# Antibody Fv variants against a DUF465 domain-containing protein

This site on a DUF465 domain-containing protein is mostly helical and rich in lysine and glutamate, with a few nonpolar side chains between them. A binder has to cover the nonpolar surface while leaving each charge either a partner or access to water.

Target: MNDYINRYQRQYKNALKTYEKLEKVKAEIDFKLKSNPVCSHLHKDLRTVNLDIKITLNEIEHIESHIHQHES

Starting Fv: VH: QVQLVQSGAEVKKPGSSVKVSCKASGGTSSSYVFHWVRQAPGQGLEWMGIIRVTTGFIYYNQRFKGRVTITADESTSTAYMELSSLRSEDTAVYYCARIDPPDNSITALGVWGQGTLVTVSS VL: DIVMTQTPLSLSVTPGQPASISCRSSQSLVDSDGDDFLHWYLQKPGQSPQLLIYEASNRVSGVPDRFSGSGSGTDFTLKISRVEAEDVGVYYCMQTVVLLTTFGQGTKLEIK

The two are predicted to dock like this:
């Protein structure tokens, strides 16, 4: 029981870390787009990072659901 | 620069409740997780719980389960901690804290409120 | 709970001399990427805690370079190469590898 909760809590912190890394990458792309707003490579990179953010947020919410269910 | 400003000091009687607020200003939406930590006089730091404002996800330290309620108002960037059934040993400084992701750690509490002294005495 | 044990609990140092504080955890603090979720704080008298070192060895912007962190897994050290009067306070290690966040007991640093 405690190992189950500990594992989900570790997964949660790792997922939050991944999310914050992706947001930093997005911020870098957004900064570069200010000086080169029509760059097709930067727009492709932006779409990729936005998809990865969405996937990571879905994982975070899934993990939160597991922690909440065990808490109750 | 993100700043956390807490509500003022309170004096409470045993058996009552206290609600401390923590307003974030100057931050970005990526800084959306609030922690609550307390410190009894002359003692170390004790973690109370966390809220992720965007989803309302909450996790409490079991030592406070049943007595602590953490809430947030996303529209005002304010988190709240309410501690009920107060005892003299709940006398402490109560801090809110969160990560500071643009400049520093994304895994550590980089921003702390000024603290709110709660004194429980008859 | 992950137990965090600091040694020493009190430290008295002559100005200009080095100081070393140990923090040991009851469980590994390393994540899947190999980063240690161990952080160091200084709480100066009458103030809120302030972050000095994050993820074992990364100095926060604005923190003097006389502060350094090292270690991995379960065994971590904070070093101050030359203690100054402004370094007085209580030092805490903190783990964030799990949601249930825990702190060391604190190490009080004084100037003698």
């Amino acid at each position: 029981m405690n190992d189950y909760i500990n594992r989900y809590q570790r997964q949660y912190k790792n997922a939050l870390k991944t999310y914050e890394k992706l947001e930093k990458v997005k911020a870098e792309i957004d900064f570069k787009l200010k000086s080169n707003p029509v760059c097709s490579h930067l727009h492709k990179d932006l779409r990729t990072v936005n998809l990865d953010i969405k996937i990571t947020l879905n994982e975070i919410e899934h993990i939160e659901s597991h922690i909440h269910q065990h808490e109750s | 620069q993100v700043q956390l400003v807490q509500s003022g000091a309170e004096v409470k009687k045993p058996g009552s409740s206290v609600k401390v607020s923590c307003k974030a200003s100057g931050g970005t939406s990526s800084s959306y997780v609030f922690h609550w930590v307390r410190q009894a006089p002359g003692q170390g730091l004790e973690w109370m719980g966390i809220i992720r404002v965007t989803t309302g996800f909450i996790y409490y330290n079991q030592r406070f389960k049943g007595r602590v309620t953490i809430t947030a108002d996303e529209s005002t960037s304010t988190a709240y901690m309410e501690l009920s059934s107060l005892r003299s040993e709940d006398t402490a400084v109560y801090y809110c804290a969160r990560i500071d992701p643009p400049d520093n750690s994304i895994t550590a509490l980089g921003v702390w409120g000024q603290g709110t002294l709660v004194t429980v005495s008859s | 709970d992950i137990v965090m044990t600091q040694t020493p609990l009190s430290l008295s140092v002559t100005p200009g001399q080095p100081a070393s504080i140990s923090c040991r955890s009851s469980q590994s603090l390393v994540d899947s990427d190999g980063d240690d979720f161990l952080h160091w704080y200084l709480q100066k008298p009458g103030q809120s805690p302030q972050l000095l070192i994050y993820e074992a060895s990364n100095r926060v912007s604005g923190v003097p370079d006389r502060f350094s962190g090292s270690g991995s897994g379960t065994d971590f050290t904070l070093k101050i190469s030359r203690v100054e009067a402004e370094d007085v306070g209580v030092y805490y290690c903190m783990q964030t590898v799990v949601l249930l966040t825990t702190f060391g007991q604190g190490t009080k640093l004084e100037i003698k």

All structures and effects described here come from computation, and none from experiment. HC and LC mark the binder's heavy and light chains, each numbered sequentially. Every step is compared with the parent sequence, the best design up to that point.

## Step 1: HC Arg52Met, LC Leu99Glu

These changes lower predicted affinity, and no reliable complex emerges. In the parent sequence, HC Arg52 forms a salt bridge with target Glu64, and LC Leu99 rests against target Gln9 and Tyr12. Removing the first charge or burying a new one could each be responsible.

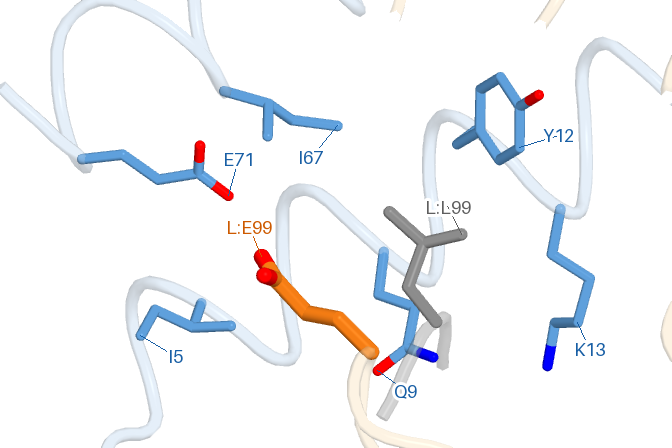
LC Leu99Glu near target Gln9 and Tyr12, with the old side chain gray, the new one orange and target residues blue. In every panel, a dashed line is a polar contact in that particular model; a bond that most other predictions lack is treated as absent in the text.

## Step 2: HC Ile106Leu, LC Thr101Pro

The pair scores below the parent sequence, with an uncertain binding position. HC Ile106 in CDR-H3 normally lies against target Lys17, Glu20 and Lys21. LC Thr101 has no stable contact, but proline might distort CDR-L3.

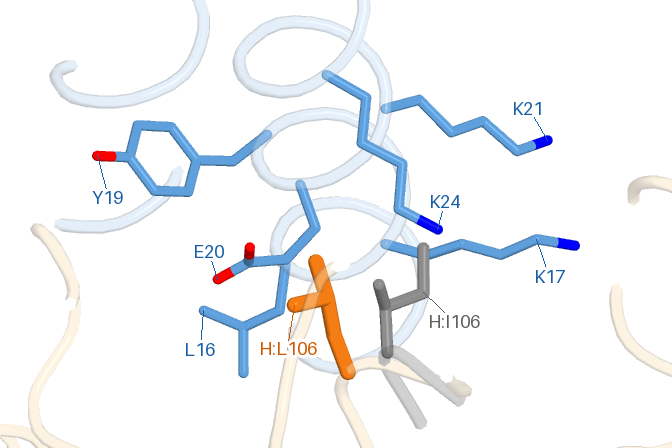
HC Ile106Leu overlaid on the parent pose, near target Lys17, Glu20 and Lys21.

## Step 3: HC Ile106Leu, LC Thr96Gln, LC Val98Gln

This combination is predicted to be deleterious and cannot be placed reliably. In the parent sequence, LC Thr96 grazes target Lys13 and LC Val98 covers target Gln9 and Arg10. Longer, polar glutamines may fit poorly there, though no change is isolated.

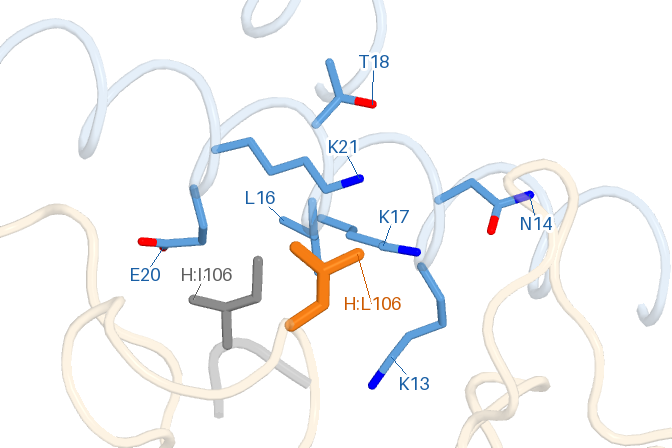
HC Ile106Leu overlaid on the parent pose, beside target Lys17, Glu20 and Lys21.

## Step 4: HC Ile58Thr, LC Phe37Gln

Predicted affinity is much higher, and both changes enter the parent sequence. HC position 58 in CDR-H2, previously without a stable contact, gains a backbone hydrogen bond to target His68. LC Phe37 lies against target Lys13 and Lys17, whereas glutamine only brushes Lys17. HC Ser30 and Arg52 also gain packing with target Glu23 and Ile60, respectively. Removing the ring may let the Fv settle better, but the credit belongs to the pair.

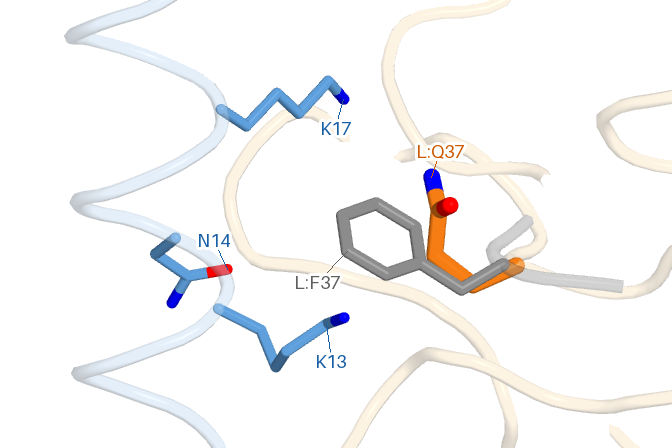
LC Phe37Gln with target Lys13, Asn14 and Lys17.

## Step 5: HC Phe57Leu, LC Ser28Asn, LC Val98Asn

The variant scores far below the parent sequence and yields no trustworthy structure. HC Phe57 spans target Tyr12, Glu64, Ile67 and His68, a patch leucine may fill less well. The asparagines could also disturb the LC Ser28 backbone bond to target Arg10 and the nearby packing of LC Val98.

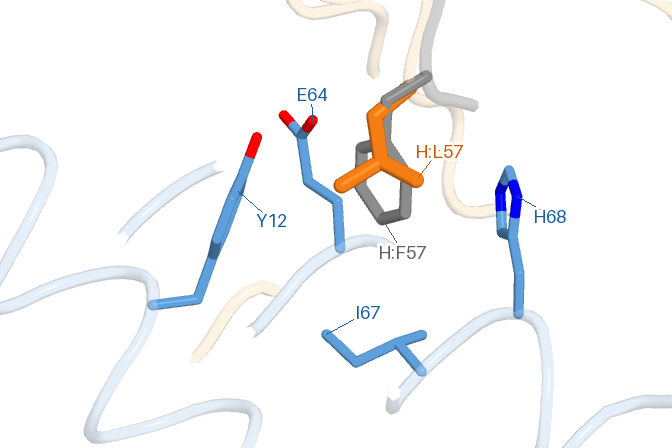
HC Phe57Leu overlaid on the parent pose, among target Tyr12, Glu64, Ile67 and His68.

## Step 6: HC Asn104Pro, LC Leu100Pro

Together the prolines are predicted to be strongly deleterious, leaving the pose unresolved. HC Asn104 hydrogen-bonds to target Lys24 in the parent sequence, and the LC Leu100 backbone bonds to target Gln9. Proline lacks an amide hydrogen and restricts the backbone, so it may break the Gln9 bond.

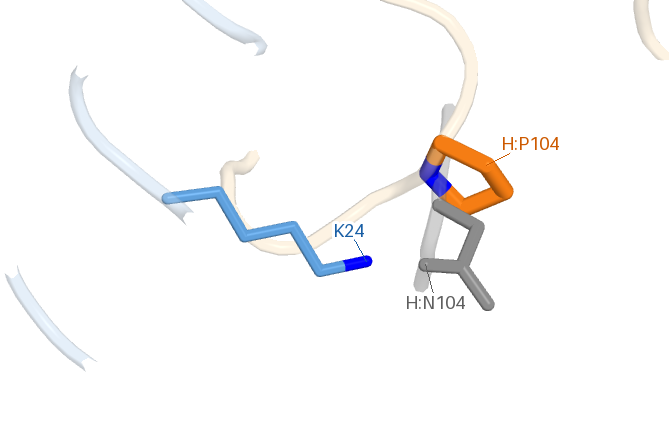
HC Asn104Pro overlaid on the parent pose, near target Lys24.

## Step 7: HC Pro102Asp, HC Ile106Leu, LC Val98Ile

This set scores above the parent sequence, and all three changes are carried forward. HC Leu106 keeps isoleucine's contacts with target Lys17, Glu20 and Lys21 and extends to Lys24. HC Asp102 makes no stable contact, but its neighbors Pro101 and Asp103 gain backbone hydrogen bonds to target Lys24, perhaps because losing proline relaxes the loop.

LC Ile98 still covers target Gln9 and Arg10, while LC Leu99 loses its backbone bond to Gln9. HC Ile106Leu also appears in steps 2 and 3, so the accompanying changes or the different parent sequence must matter.

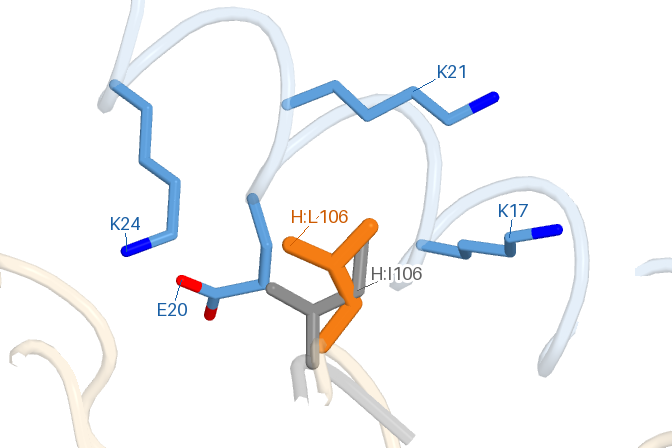
HC Ile106Leu with target Lys17, Glu20, Lys21 and Lys24.

## Step 8: HC Tyr32Asn, LC Thr101Glu

Predicted affinity is far lower, with no dependable pose. Neither original residue contacts the target steadily, so the contacts do not explain this result.

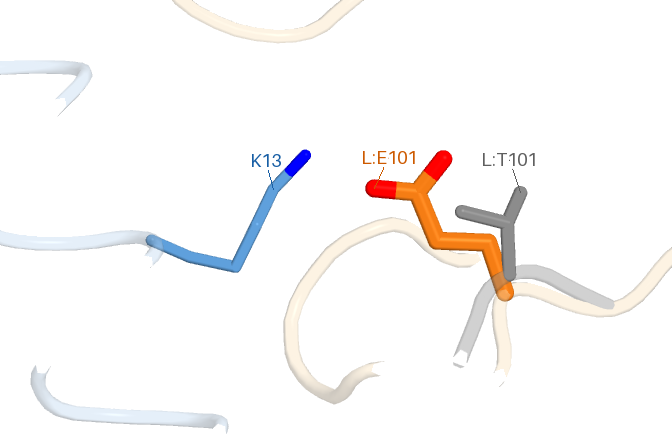
LC Thr101Glu overlaid on the parent pose, near target Lys13.

## Step 9: HC Ser30His, HC Phe57Ala

These changes are predicted to be deleterious. HC Ala57 still meets target Glu64 but cannot reach Tyr12, Ile67 or His68, and HC His30 loses serine's faint contacts. The hydrogen bonds from HC Thr55 and Thr58 also disappear, suggesting that the ring helps seat CDR-H2.

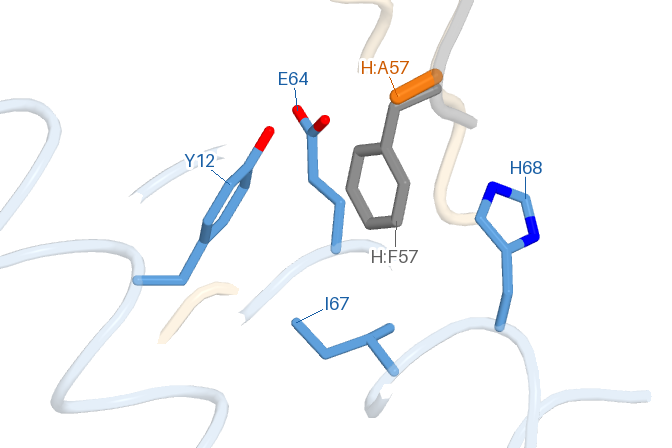
HC Phe57Ala with target Tyr12, Glu64, Ile67 and His68.

## Step 10: LC Thr96Trp, LC Ile98Asn

The pair scores far below the parent sequence. LC Trp96 gains packing and a backbone bond with target Lys13, but LC Asn98 loses contact with target Gln9. The LC Ser28 bond to target Arg10 and the LC Asp33 salt bridge to target Lys21 also go, and these losses may outweigh the gains.

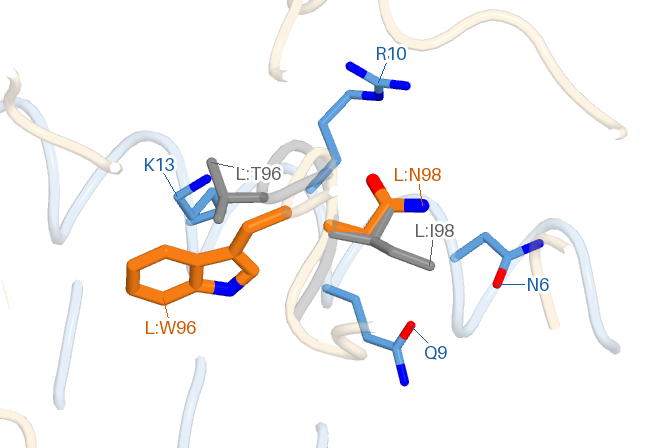
LC Thr96Trp and Ile98Asn with target Gln9, Arg10 and Lys13.

## Step 11: HC Leu106Phe, LC Ser32Asp, LC Leu99Pro

Predicted affinity is lower with this set. HC Phe106 no longer touches target Lys17, while LC Asp32 preserves the hydrogen bond to target Asn14. LC Pro99 adds contact with target Lys13, but LC Val97 loses target Arg10 and LC Leu100 loses its bond to target Gln9, consistent with a distorted CDR-L3.

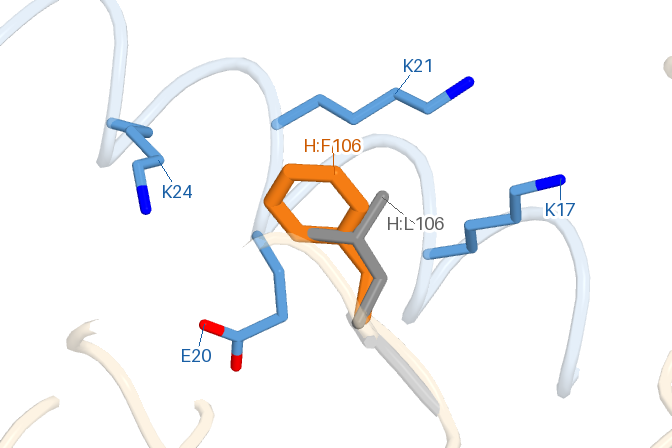
HC Leu106Phe with target Lys17, Glu20, Lys21 and Lys24.

## Step 12: LC Val30Ile, LC Leu99Tyr

A strongly deleterious effect is predicted, and the Fv adopts a different pose. LC Ile30 lacks valine's backbone bond to target Arg10, and LC position 99 leaves target Gln9 and Tyr12 for His62. The larger side chains may not fit the original arrangement.

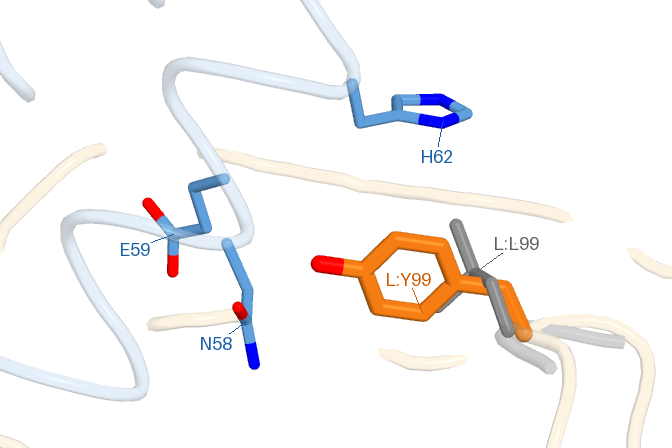
LC Leu99Tyr near target His62, with the old binder overlaid on the new pose.

## Step 13: HC Ser30Phe, HC Asn104Pro, LC Ser28Leu

The combination is predicted to be neutral and is not kept. HC Phe30 turns a glancing contact into packing against target Tyr19, Glu23 and Lys24, but contacts lost by HC Arg52, Ile99 and Pro101 may offset this. LC Leu28 retains the backbone bond to target Arg10, and HC position 104 has no stable contact before or after.

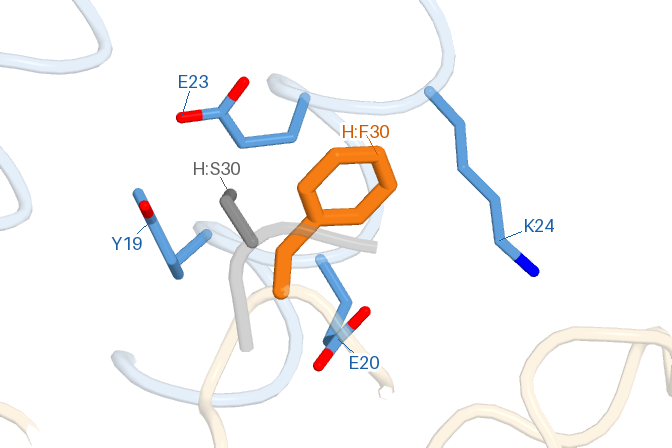
HC Ser30Phe with target Tyr19, Glu20, Glu23 and Lys24.

## Step 14: HC Phe57Asn, HC Asn104Gln

This variant scores below the parent sequence and docks differently. HC Asn57 hydrogen-bonds to target Gln11, Asn14 and Glu59, while HC Gln104 grazes target Arg47. These polar contacts apparently do not replace the ring's packing around target Tyr12 and Ile67.

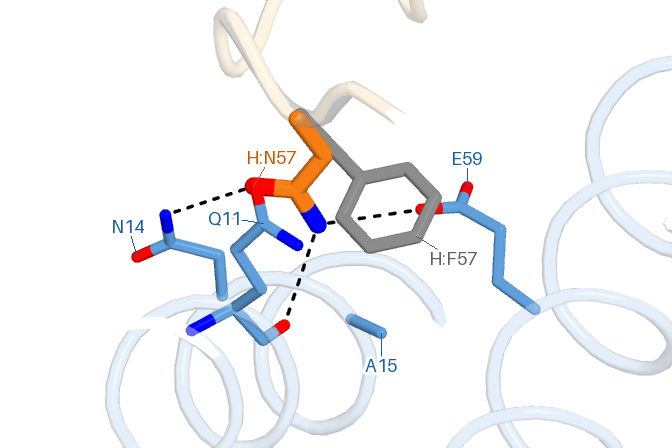
HC Phe57Asn near target Gln11, Asn14 and Glu59, with the old binder overlaid on the new pose.

## Step 15: LC Val97Phe, LC Leu99Pro

Predicted affinity is much lower. LC Phe97 still meets target Arg10, and LC Pro99 still meets target Gln9 and Tyr12, but the Fv shifts. The likely cost lies in the hydrogen bonds lost from HC Ser31, LC Ser28 and LC Ser32 to target Glu20, Arg10 and Asn14, respectively.

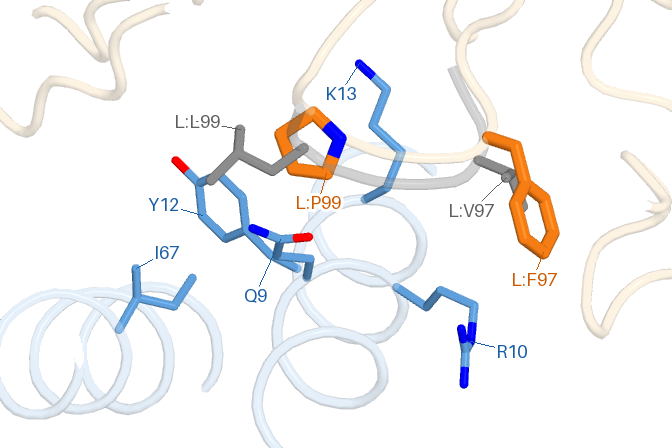
LC Val97Phe and Leu99Pro with target Gln9, Arg10 and Tyr12.

## Step 16: HC Thr107Lys, LC Ser32His, LC Leu99Asp

These changes score far below the parent sequence and give no reliable complex. HC Thr107 sits against target Lys17, which could repel another lysine. Histidine may disrupt the LC Ser32 bond to target Asn14, and LC Asp99 would put a charge where leucine covers target Tyr12.

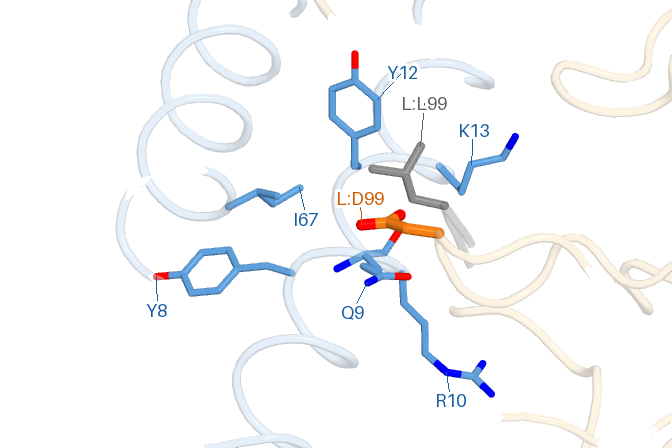
LC Leu99Asp overlaid on the parent pose, near target Gln9 and Tyr12.

## Step 17: HC Asp103Ser, HC Asn104Asp

Predicted affinity is about unchanged, and the parent sequence stays. HC Ser103 keeps the bond to target Lys24, plausibly because it runs through the backbone. Neither residue at HC position 104 makes a stable contact.

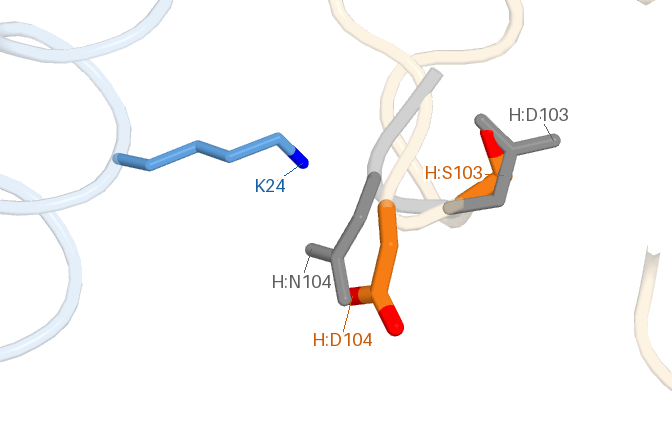
HC Asp103Ser and Asn104Asp with target Lys24.

## The resulting design

The best design comes from step 7 and scores far above the start, with a confidently predicted interface. It carries HC Ile58Thr, Pro102Asp and Ile106Leu, plus LC Phe37Gln and Val98Ile.

Final Fv: VH: QVQLVQSGAEVKKPGSSVKVSCKASGGTSSSYVFHWVRQAPGQGLEWMGIIRVTTGFTYYNQRFKGRVTITADESTSTAYMELSSLRSEDTAVYYCARIDPDDNSLTALGVWGQGTLVTVSS VL: DIVMTQTPLSLSVTPGQPASISCRSSQSLVDSDGDDQLHWYLQKPGQSPQLLIYEASNRVSGVPDRFSGSGSGTDFTLKISRVEAEDVGVYYCMQTVILLTTFGQGTKLEIK

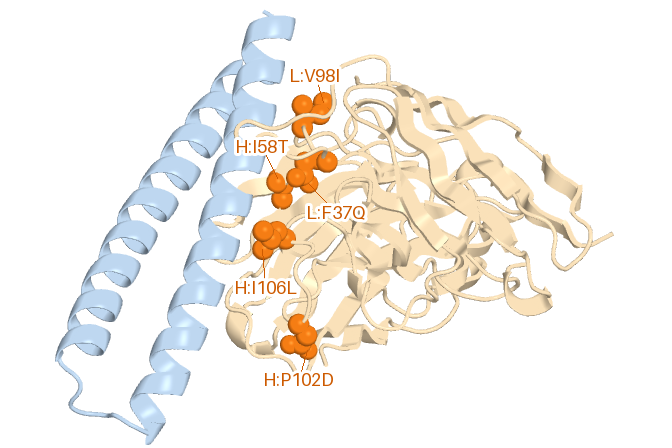
The final complex, with the target pale blue, the binder pale orange and side chains that differ from the start as orange spheres.

## What this target wants

Since every step combines changes, preferences at single positions are inferences. The predictions favor an aromatic ring at HC 57 over target Tyr12 and Ile67, with HC Arg52 and Thr55 pairing with target Glu64. They favor medium-sized aliphatic side chains at HC 106, along the target's lysines, and at LC 97 to 99, against target Gln9, Arg10 and Tyr12.

LC Asp31, Asp33 and Asp35, never varied here, balance target Lys17, and LC Asp33 also reaches target Lys21. Polar HC Thr58 and LC Gln37 are favored as a pair, while HC 103 and 104 appear tolerant.

The predictions disfavor variants that shrink HC Phe57, make LC 98 polar, or bring proline, negative charge or bulky rings into CDR-L3.